Fitting a nanobody to the toxin HicA

The site on HicA, the toxin of a bacterial toxin-antitoxin pair, poses a problem of mixed chemistry. Leucines and a phenylalanine lie close to glutamates, a lysine and exposed backbone. A binder has to cover the greasy parts without stranding the polar groups, which give up water when an interface closes over them.

The target sequence: MPKIPVITPRRLMKILRSLGFQKDHITGSHFVFYHPQTKKRAVVPRHLKDLPKGTLMSILREVGISKEEFGSLL

The starting nanobody, 115 residues long: QVQLQESGGGLVQPGGSLRLSCAASGSTFPIFKMGWYRQPPGKQREWVATIYVDGIIVYADSVKGRFAISRDNAKNTVYLQMNDLKPEDTAVYYCNARVLPENSWGQGTQVTVSS

A model of the two together, with the target as the first chain:
């Protein structure tokens, strides 16, 4: 399986914005992003230095970005 | 449900070119991404290229510089231009679309690169 680097929530949010996601609101300890055209949502933790790999993979799965695609978006 | 139909496969000599098409039909829009995967003989399906709804394009390293994905929004059709084909590109090529939580897949089109 391809290796996914350790990334920050800030880096993930930059990638989401490049794919058309917009910050919608904050709920507790998370940023909620929304994609206006597809109505997809992404929920990103706001107070972590680095995203745990399991958390990152869960977010990517929910958004519909494969591990391979994500490696090429970095 | 989105339905996908691939076309354009065939037999080609090394160094040759083919253009695959994938027509999407169905009641569901918008489509977050469309892309191509391939399954070489005896191997698992592998990712080739993706085009996102906002126009971002990404490729697998093995095809960068040789393959080009494009989209015609008026026809709901995605294309894969394959140039400088090599025997290792031999595979069944599948179109994929991600709509909400589901993936839709085409039936596949065979590409064979052989002398």
């Amino acid at each position: 399986m391809p290796k996914i680097p350790v990334i920050t929530p800030r880096r993930l949010m930059k990638i989401l914005r490049s794919l058309g996601f917009q910050k919608d609101h904050i709920t507790g300890s998370h940023f909620v992003f929304y994609h206006p055209q597809t109505k997809k949502r992404a929920v990103v933790p706001r107070h972590l230095k680095d995203l745990p790999k399991g958390t990152l993979m869960s977010i990517l799965r929910e958004v519909g970005i494969s591990k391979e695609e994500f490696g090429s978006l970095l | 449900q989105v339905q996908l139909q691939e076309s354009g496969g065939g037999l080609v000599q090394p160094g040759g070119s083919l253009r695959l098409s994938c027509a999407a039909s169905g009641s569901t829009f918008p489509i977050f991404k469309m892309g191509w995967y391939r399954q070489p003989p005896g191997k698992q399906r592998e990712w080739v290229a993706t085009i996102y709804v906002d126009g971002i394009i990404v490729y697998a390293d093995s095809v960068k510089g040789r393959f080009a994905i494009s989209r015609d929004n008026a026809k709901n059709t995605v294309y894969l231009q394959m140039n400088d084909l090599k025997p290792e590109d031999t595979a069944v090529y599948y179109c994929n679309a991600r709509v909400l939580p589901e993936n839709s897949w085409g039936q596949g089109t065979q590409v064979t690169v052989s002398s």

Numbering runs sequentially along each chain and follows no antibody scheme. Every structure and outcome here is a computer prediction, and none is a measurement.

At the start, the binder's CDR1 loop rests F32 against target F21, H35, T38 and K40. Binder K33, T50 and Y52 converge on target E69, while Y52, D54 and I56 in CDR2 cover target L19. Framework W47 and CDR2 V58 lie along the helix that carries E69. Each variant is compared with the incumbent, the best design so far, and all substitutions are in the binder.

1. K33R with V53N is much less likely to bind, by the model. In the incumbent, K33 forms a salt bridge with target E69 and a hydrogen bond to the backbone of target G64, while V53 only grazes the target. Arginine keeps the charge, but its broad tip may not suit that geometry. The variant has no reliable pose, so neither substitution can be singled out.

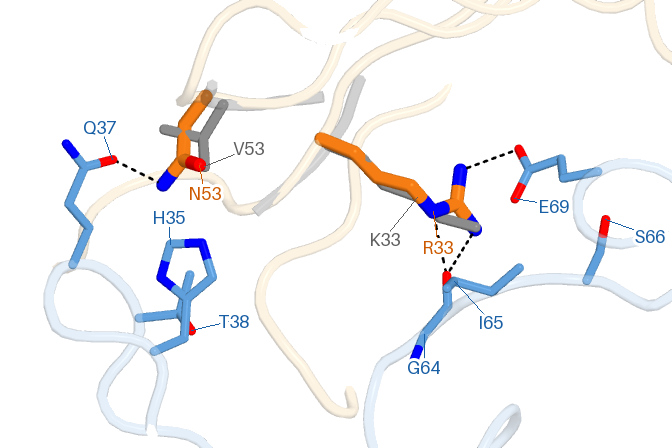
K33R and V53N near target H35, G64 and E69, with old side chains in gray, new ones in orange and target residues in blue. Here and below, any dashes link polar atoms that lie close in one sampled model; only those that persist from model to model count as bonds in the text.

2. The calculation strongly disfavors K33Y with R98S. Serine removes a CDR3 charge that sits uncomfortably near target K40, but tyrosine cannot replace the salt bridge from K33 to target E69. That loss may outweigh any relief, though the model settles on no pose that could confirm it.

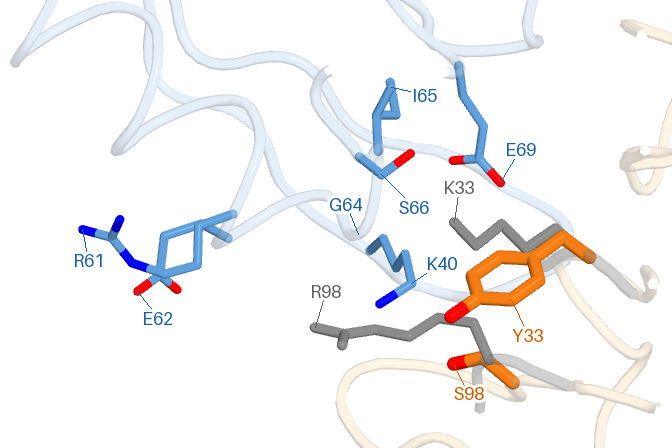
K33Y and R98S, laid onto the earlier pose, near target K40, G64 and E69.

3. Together, I31V, F32L and I56V are disfavored. All three shrink a hydrophobic side chain. I31 only brushes target T38 and I56 leans on target L19, whereas the F32 ring spans a broad patch. Losing the ring is a plausible cost, but the new contacts are too uncertain to read.

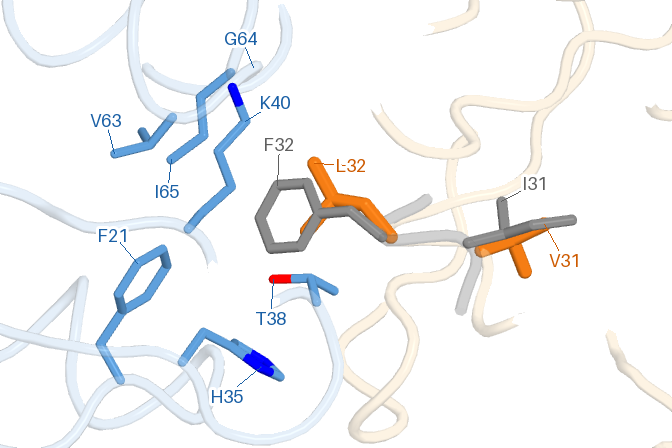
F32L and I31V beside target F21, H35, T38 and K40.

4. A variant carrying Y52D, V53I and D54W is far less likely to bind in the model, and it finds no convincing pose. Y52 had covered target L19 and L73 and hydrogen-bonded to target E69. Aspartate offers little greasy surface and would bring a negative charge toward that glutamate, while tryptophan at 54 may crowd L19.

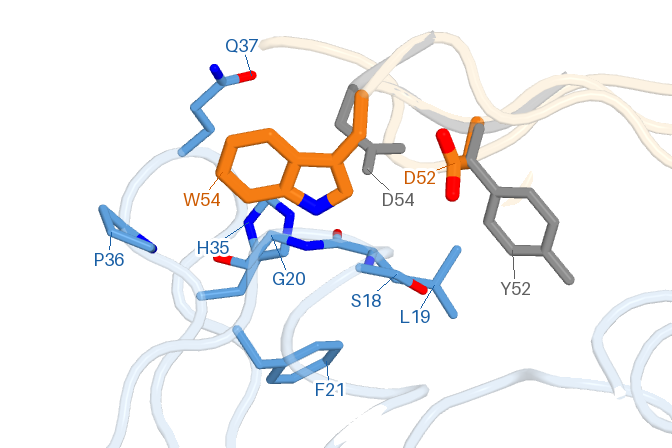
D54W and Y52D, laid onto the earlier pose, near target L19, F21 and H35.

5. F32A, V53L and Y59F are heavily disfavored as a set. Y59 bonds to target S72 through its backbone, which phenylalanine could also do, and V53 is peripheral. That makes the gap left by the F32 ring the leading suspect, although no dependable structure emerges.

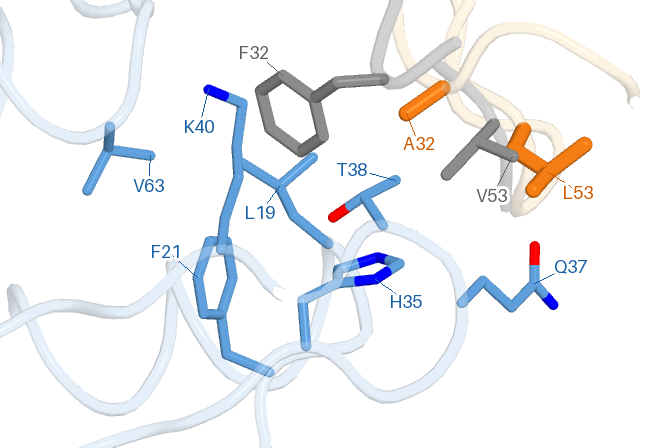
F32A and V53L, laid onto the earlier pose, near target F21, H35 and T38.

6. With I31T, T50I and L100Y, the model rates binding less likely. I31 and CDR3 L100 make only glancing contacts, but T50 donates a hydrogen bond to target E69. Isoleucine has no hydroxyl to offer, a possible explanation that the unresolved pose leaves untested.

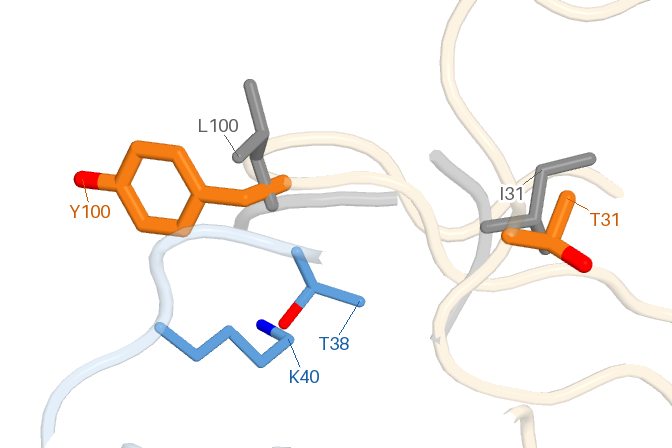
L100Y and I31T, laid onto the earlier pose, beside target T38 and K40.

7. The pair K33N and L100I is disfavored by the calculation. Isoleucine is a modest change at a position that hardly reaches the target. Asparagine is neutral and shorter than lysine, so it gives up the salt bridge to target E69. No trustworthy pose results.

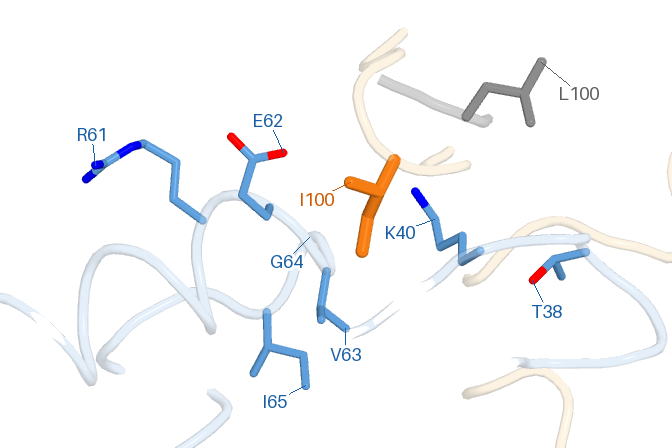
L100I, laid onto the earlier pose, near target T38, K40 and E62.

8. Combining I31Q, T50N and I56Q makes predicted binding much less likely. Glutamine at 56 puts a polar amide where isoleucine covered target L19, and asparagine at 50 may not meet target E69 as the threonine hydroxyl did. The model cannot place this variant with confidence, so both ideas remain guesses.

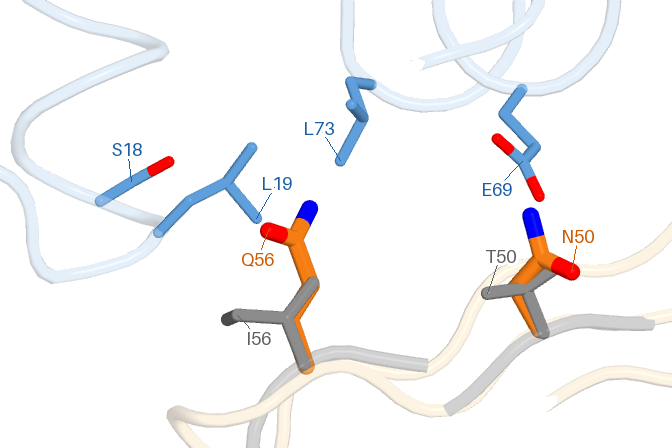
I56Q and T50N, laid onto the earlier pose, near target L19, E69 and L73.

9. Y52A, V53F and I56M are sharply disfavored. Alanine removes the ring that covered target L19 and L73, along with its hydrogen bond to target E69. Extra bulk at 53 and a flexible methionine at 56 apparently do not compensate, and the pose is again uncertain.

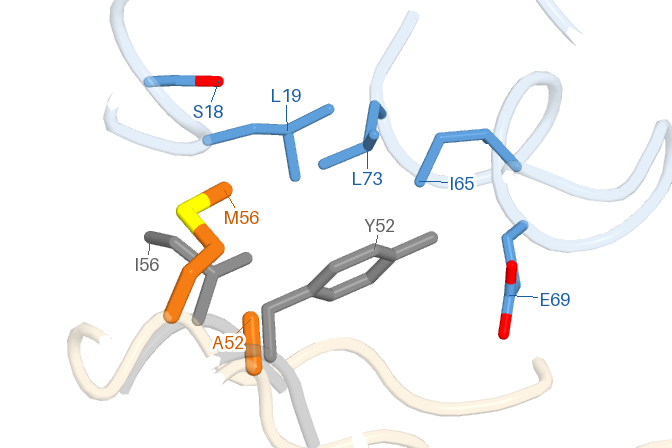
Y52A and I56M near target L19, E69 and L73.

10. The variant with I31M, T50S and Y59Q is less likely to bind, by the model. M31 skims target T38 as isoleucine did, S50 keeps the hydrogen bond to target E69, and F32 gains contact with target L19. Q59, however, loses the backbone hydrogen bond to target S72. A side chain can affect a backbone bond by shifting its strand, which may be the cost here.

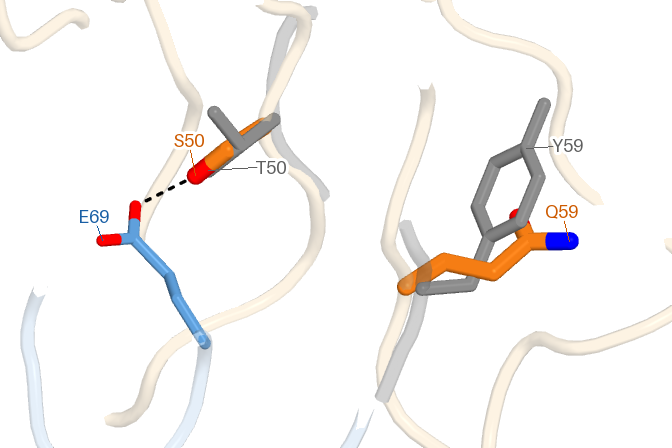
T50S and Y59Q, shown with target E69.

11. I56V with L100G is strongly favored by the calculation and becomes the incumbent. Valine still packs against target L19. Where L100 only grazed target T38 and K40, the G100 backbone now hydrogen-bonds to K40. Glycine may let CDR3 bend closer, and that new bond is the most visible gain, though the two substitutions are not tested separately.

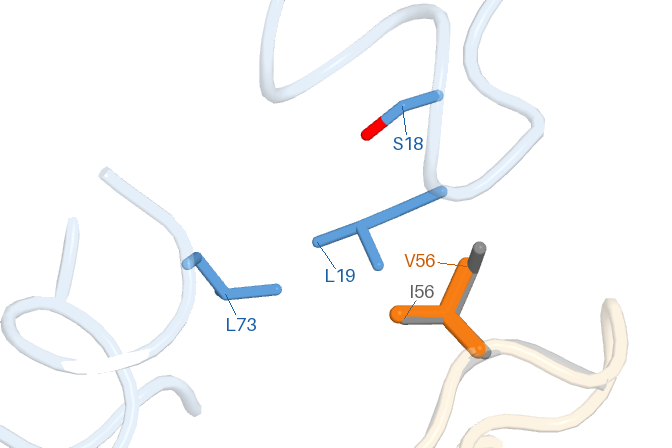
I56V beside target S18, L19 and L73.

12. Adding Y52F and P101D makes binding more likely in the model, and both are carried forward. F52 gives up the hydrogen bond to target E69 but packs against it, still covering target L19 and L73. With K33 and T50 already serving E69, the hydroxyl may be dispensable. D101 comes within light contact of target K40 and E62, where proline had no steady contact, and F32 now reaches target I65.

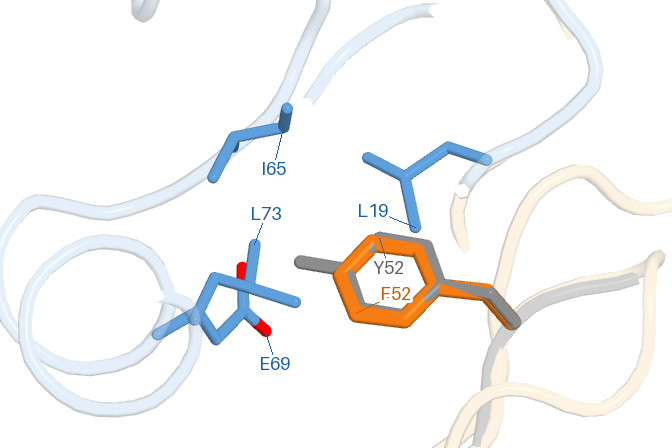
Y52F among target L19, I65, E69 and L73.

13. The calculation heavily disfavors F32L with K33L. L32 still lies against target F21, T38 and K40 and touches H35, but it loses V63 and I65. L33 makes neither the salt bridge to target E69 nor the hydrogen bond to G64. Binder R98 takes over both interactions, yet this does not rescue the design, which suggests that it matters where the positive charge comes from, or that the F32 ring is missed.

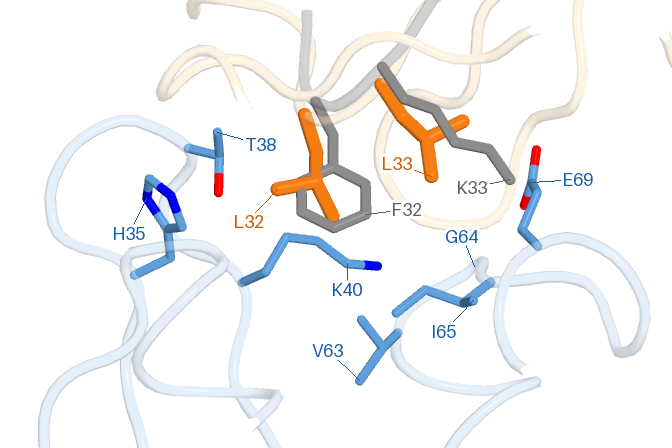
F32L and K33L near target T38, K40, G64, I65 and E69.

14. V53T with V58W is much less likely to bind, according to the model. T53 stays as peripheral as valine. W58 leaves target S72 and reaches I15, L19 and I65, and D101 gains a salt bridge to target K40. But F52 loses its packing on target E69 and L73, and Y59 loses its bond to S72. The large indole seems to gain its contacts by displacing its neighbors.

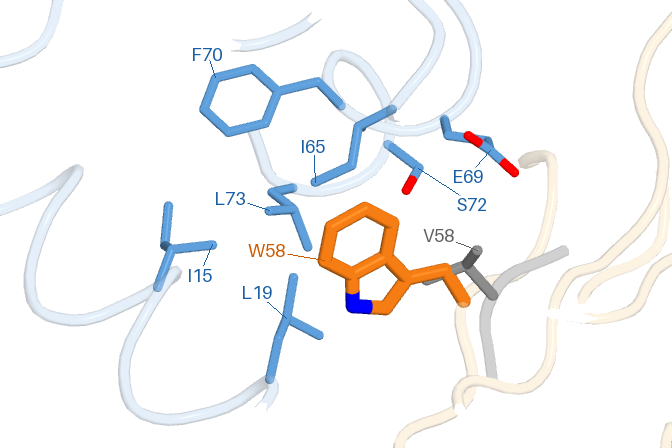
V58W among target I15, L19, I65, E69 and L73.

15. V53S, Y59F and D101W are disfavored together. F59 keeps the backbone bond to target S72, so that bond does not need the tyrosine hydroxyl. W101 loses touch with target K40, S53 slips away from target T38, and the incumbent's hydrogen bond from D54 to target H35 disappears. These small losses may add up.

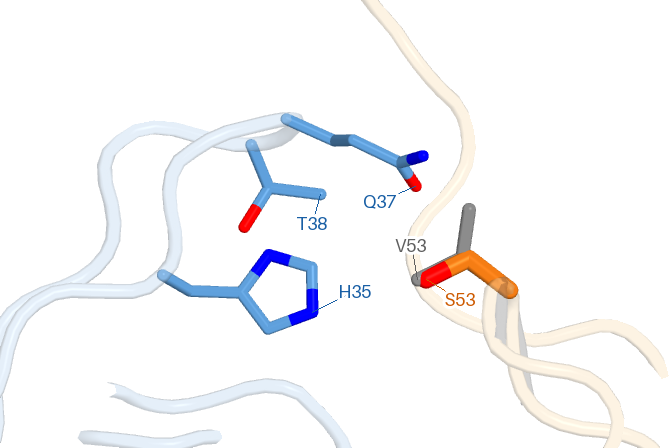
V53S beside target H35, Q37 and T38.

16. With F52Y and V56Y, binding is far less likely by the model. Y52 regains its hydrogen bond to target E69 but no longer packs on L73, which Y56 now touches along with S18 and L19. F32 loses target V63 and I65, and D54 loses its bond to target H35. Since tyrosine at 52 was present in the incumbent of variant 11, crowding by a second ring is a reasonable inference.

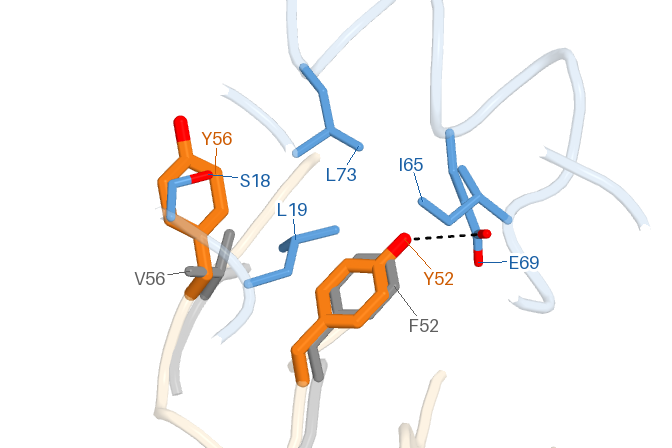
F52Y and V56Y near target S18, L19, E69 and L73.

17. The combination T28I, P30G and D54A is favored by the calculation and takes over as the incumbent. Position 28 makes no steady contact before or after, and G30 only brushes target Q37, where proline packed. A54 gives up the hydrogen bond to target H35 but stays on L19, removing a charge from beside that leucine. F32 trades target K40 and V63 for H35, and D101 forms a salt bridge with K40. A more flexible CDR1 may allow the adjustment, but no single substitution can claim the gain.

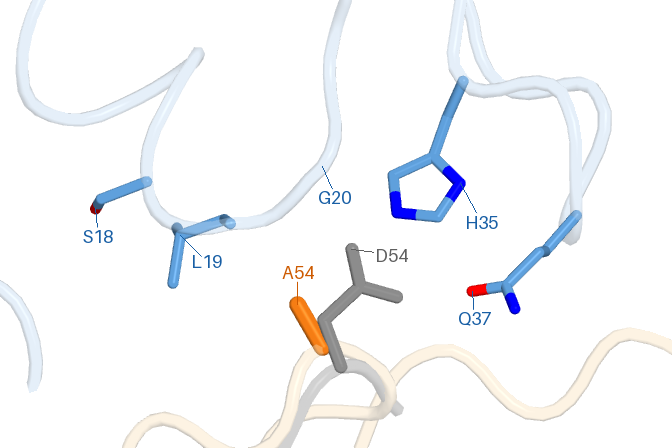
D54A near target L19, H35 and Q37.

Variant 17 is the best design overall, carrying T28I, P30G, Y52F, D54A, I56V, L100G and P101D. It is much more likely to bind than the starting nanobody, by the model, and its predicted interface is confident.

The final sequence: QVQLQESGGGLVQPGGSLRLSCAASGSIFGIFKMGWYRQPPGKQREWVATIFVAGVIVYADSVKGRFAISRDNAKNTVYLQMNDLKPEDTAVYYCNARVGDENSWGQGTQVTVSS

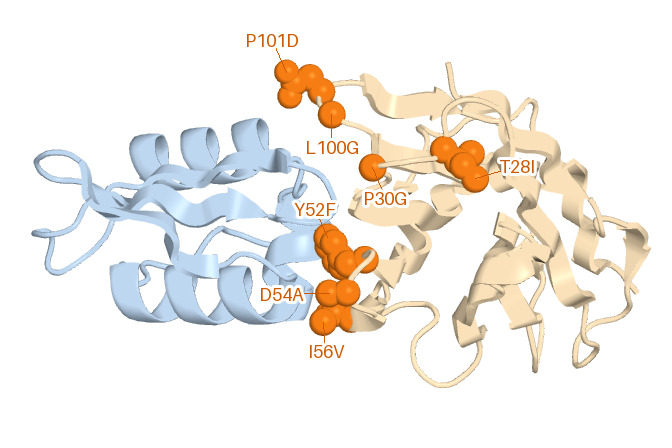
The whole final complex, with the target in pale blue, the binder in pale orange and side chains that differ from the start as orange spheres.

What the predictions favor against HicA is an interface organized around target E69. It takes a salt bridge from binder K33, which also bonds to the backbone of target G64, and a hydrogen bond from the small hydroxyl side chain at 50. Binder W47 packs alongside, and the backbone at 59 holds target S72.

Around this polar center, the model favors aromatic rings at binder 32, against target F21, H35, T38 and I65, and at 52, over target L19 and L73. Their neighbors do best when compact and nonpolar: alanine at 54 and valines at 56 and 58. Near target K40, the favored CDR3 has glycine at 100 and an acid at 101.

The changes to avoid are replacing K33, shrinking either ring, and forcing large aromatics into 56 or 58. Every variant tested carries several substitutions, so these preferences are inferences from combinations, best supported where the same pattern recurs, as at 32 and 33.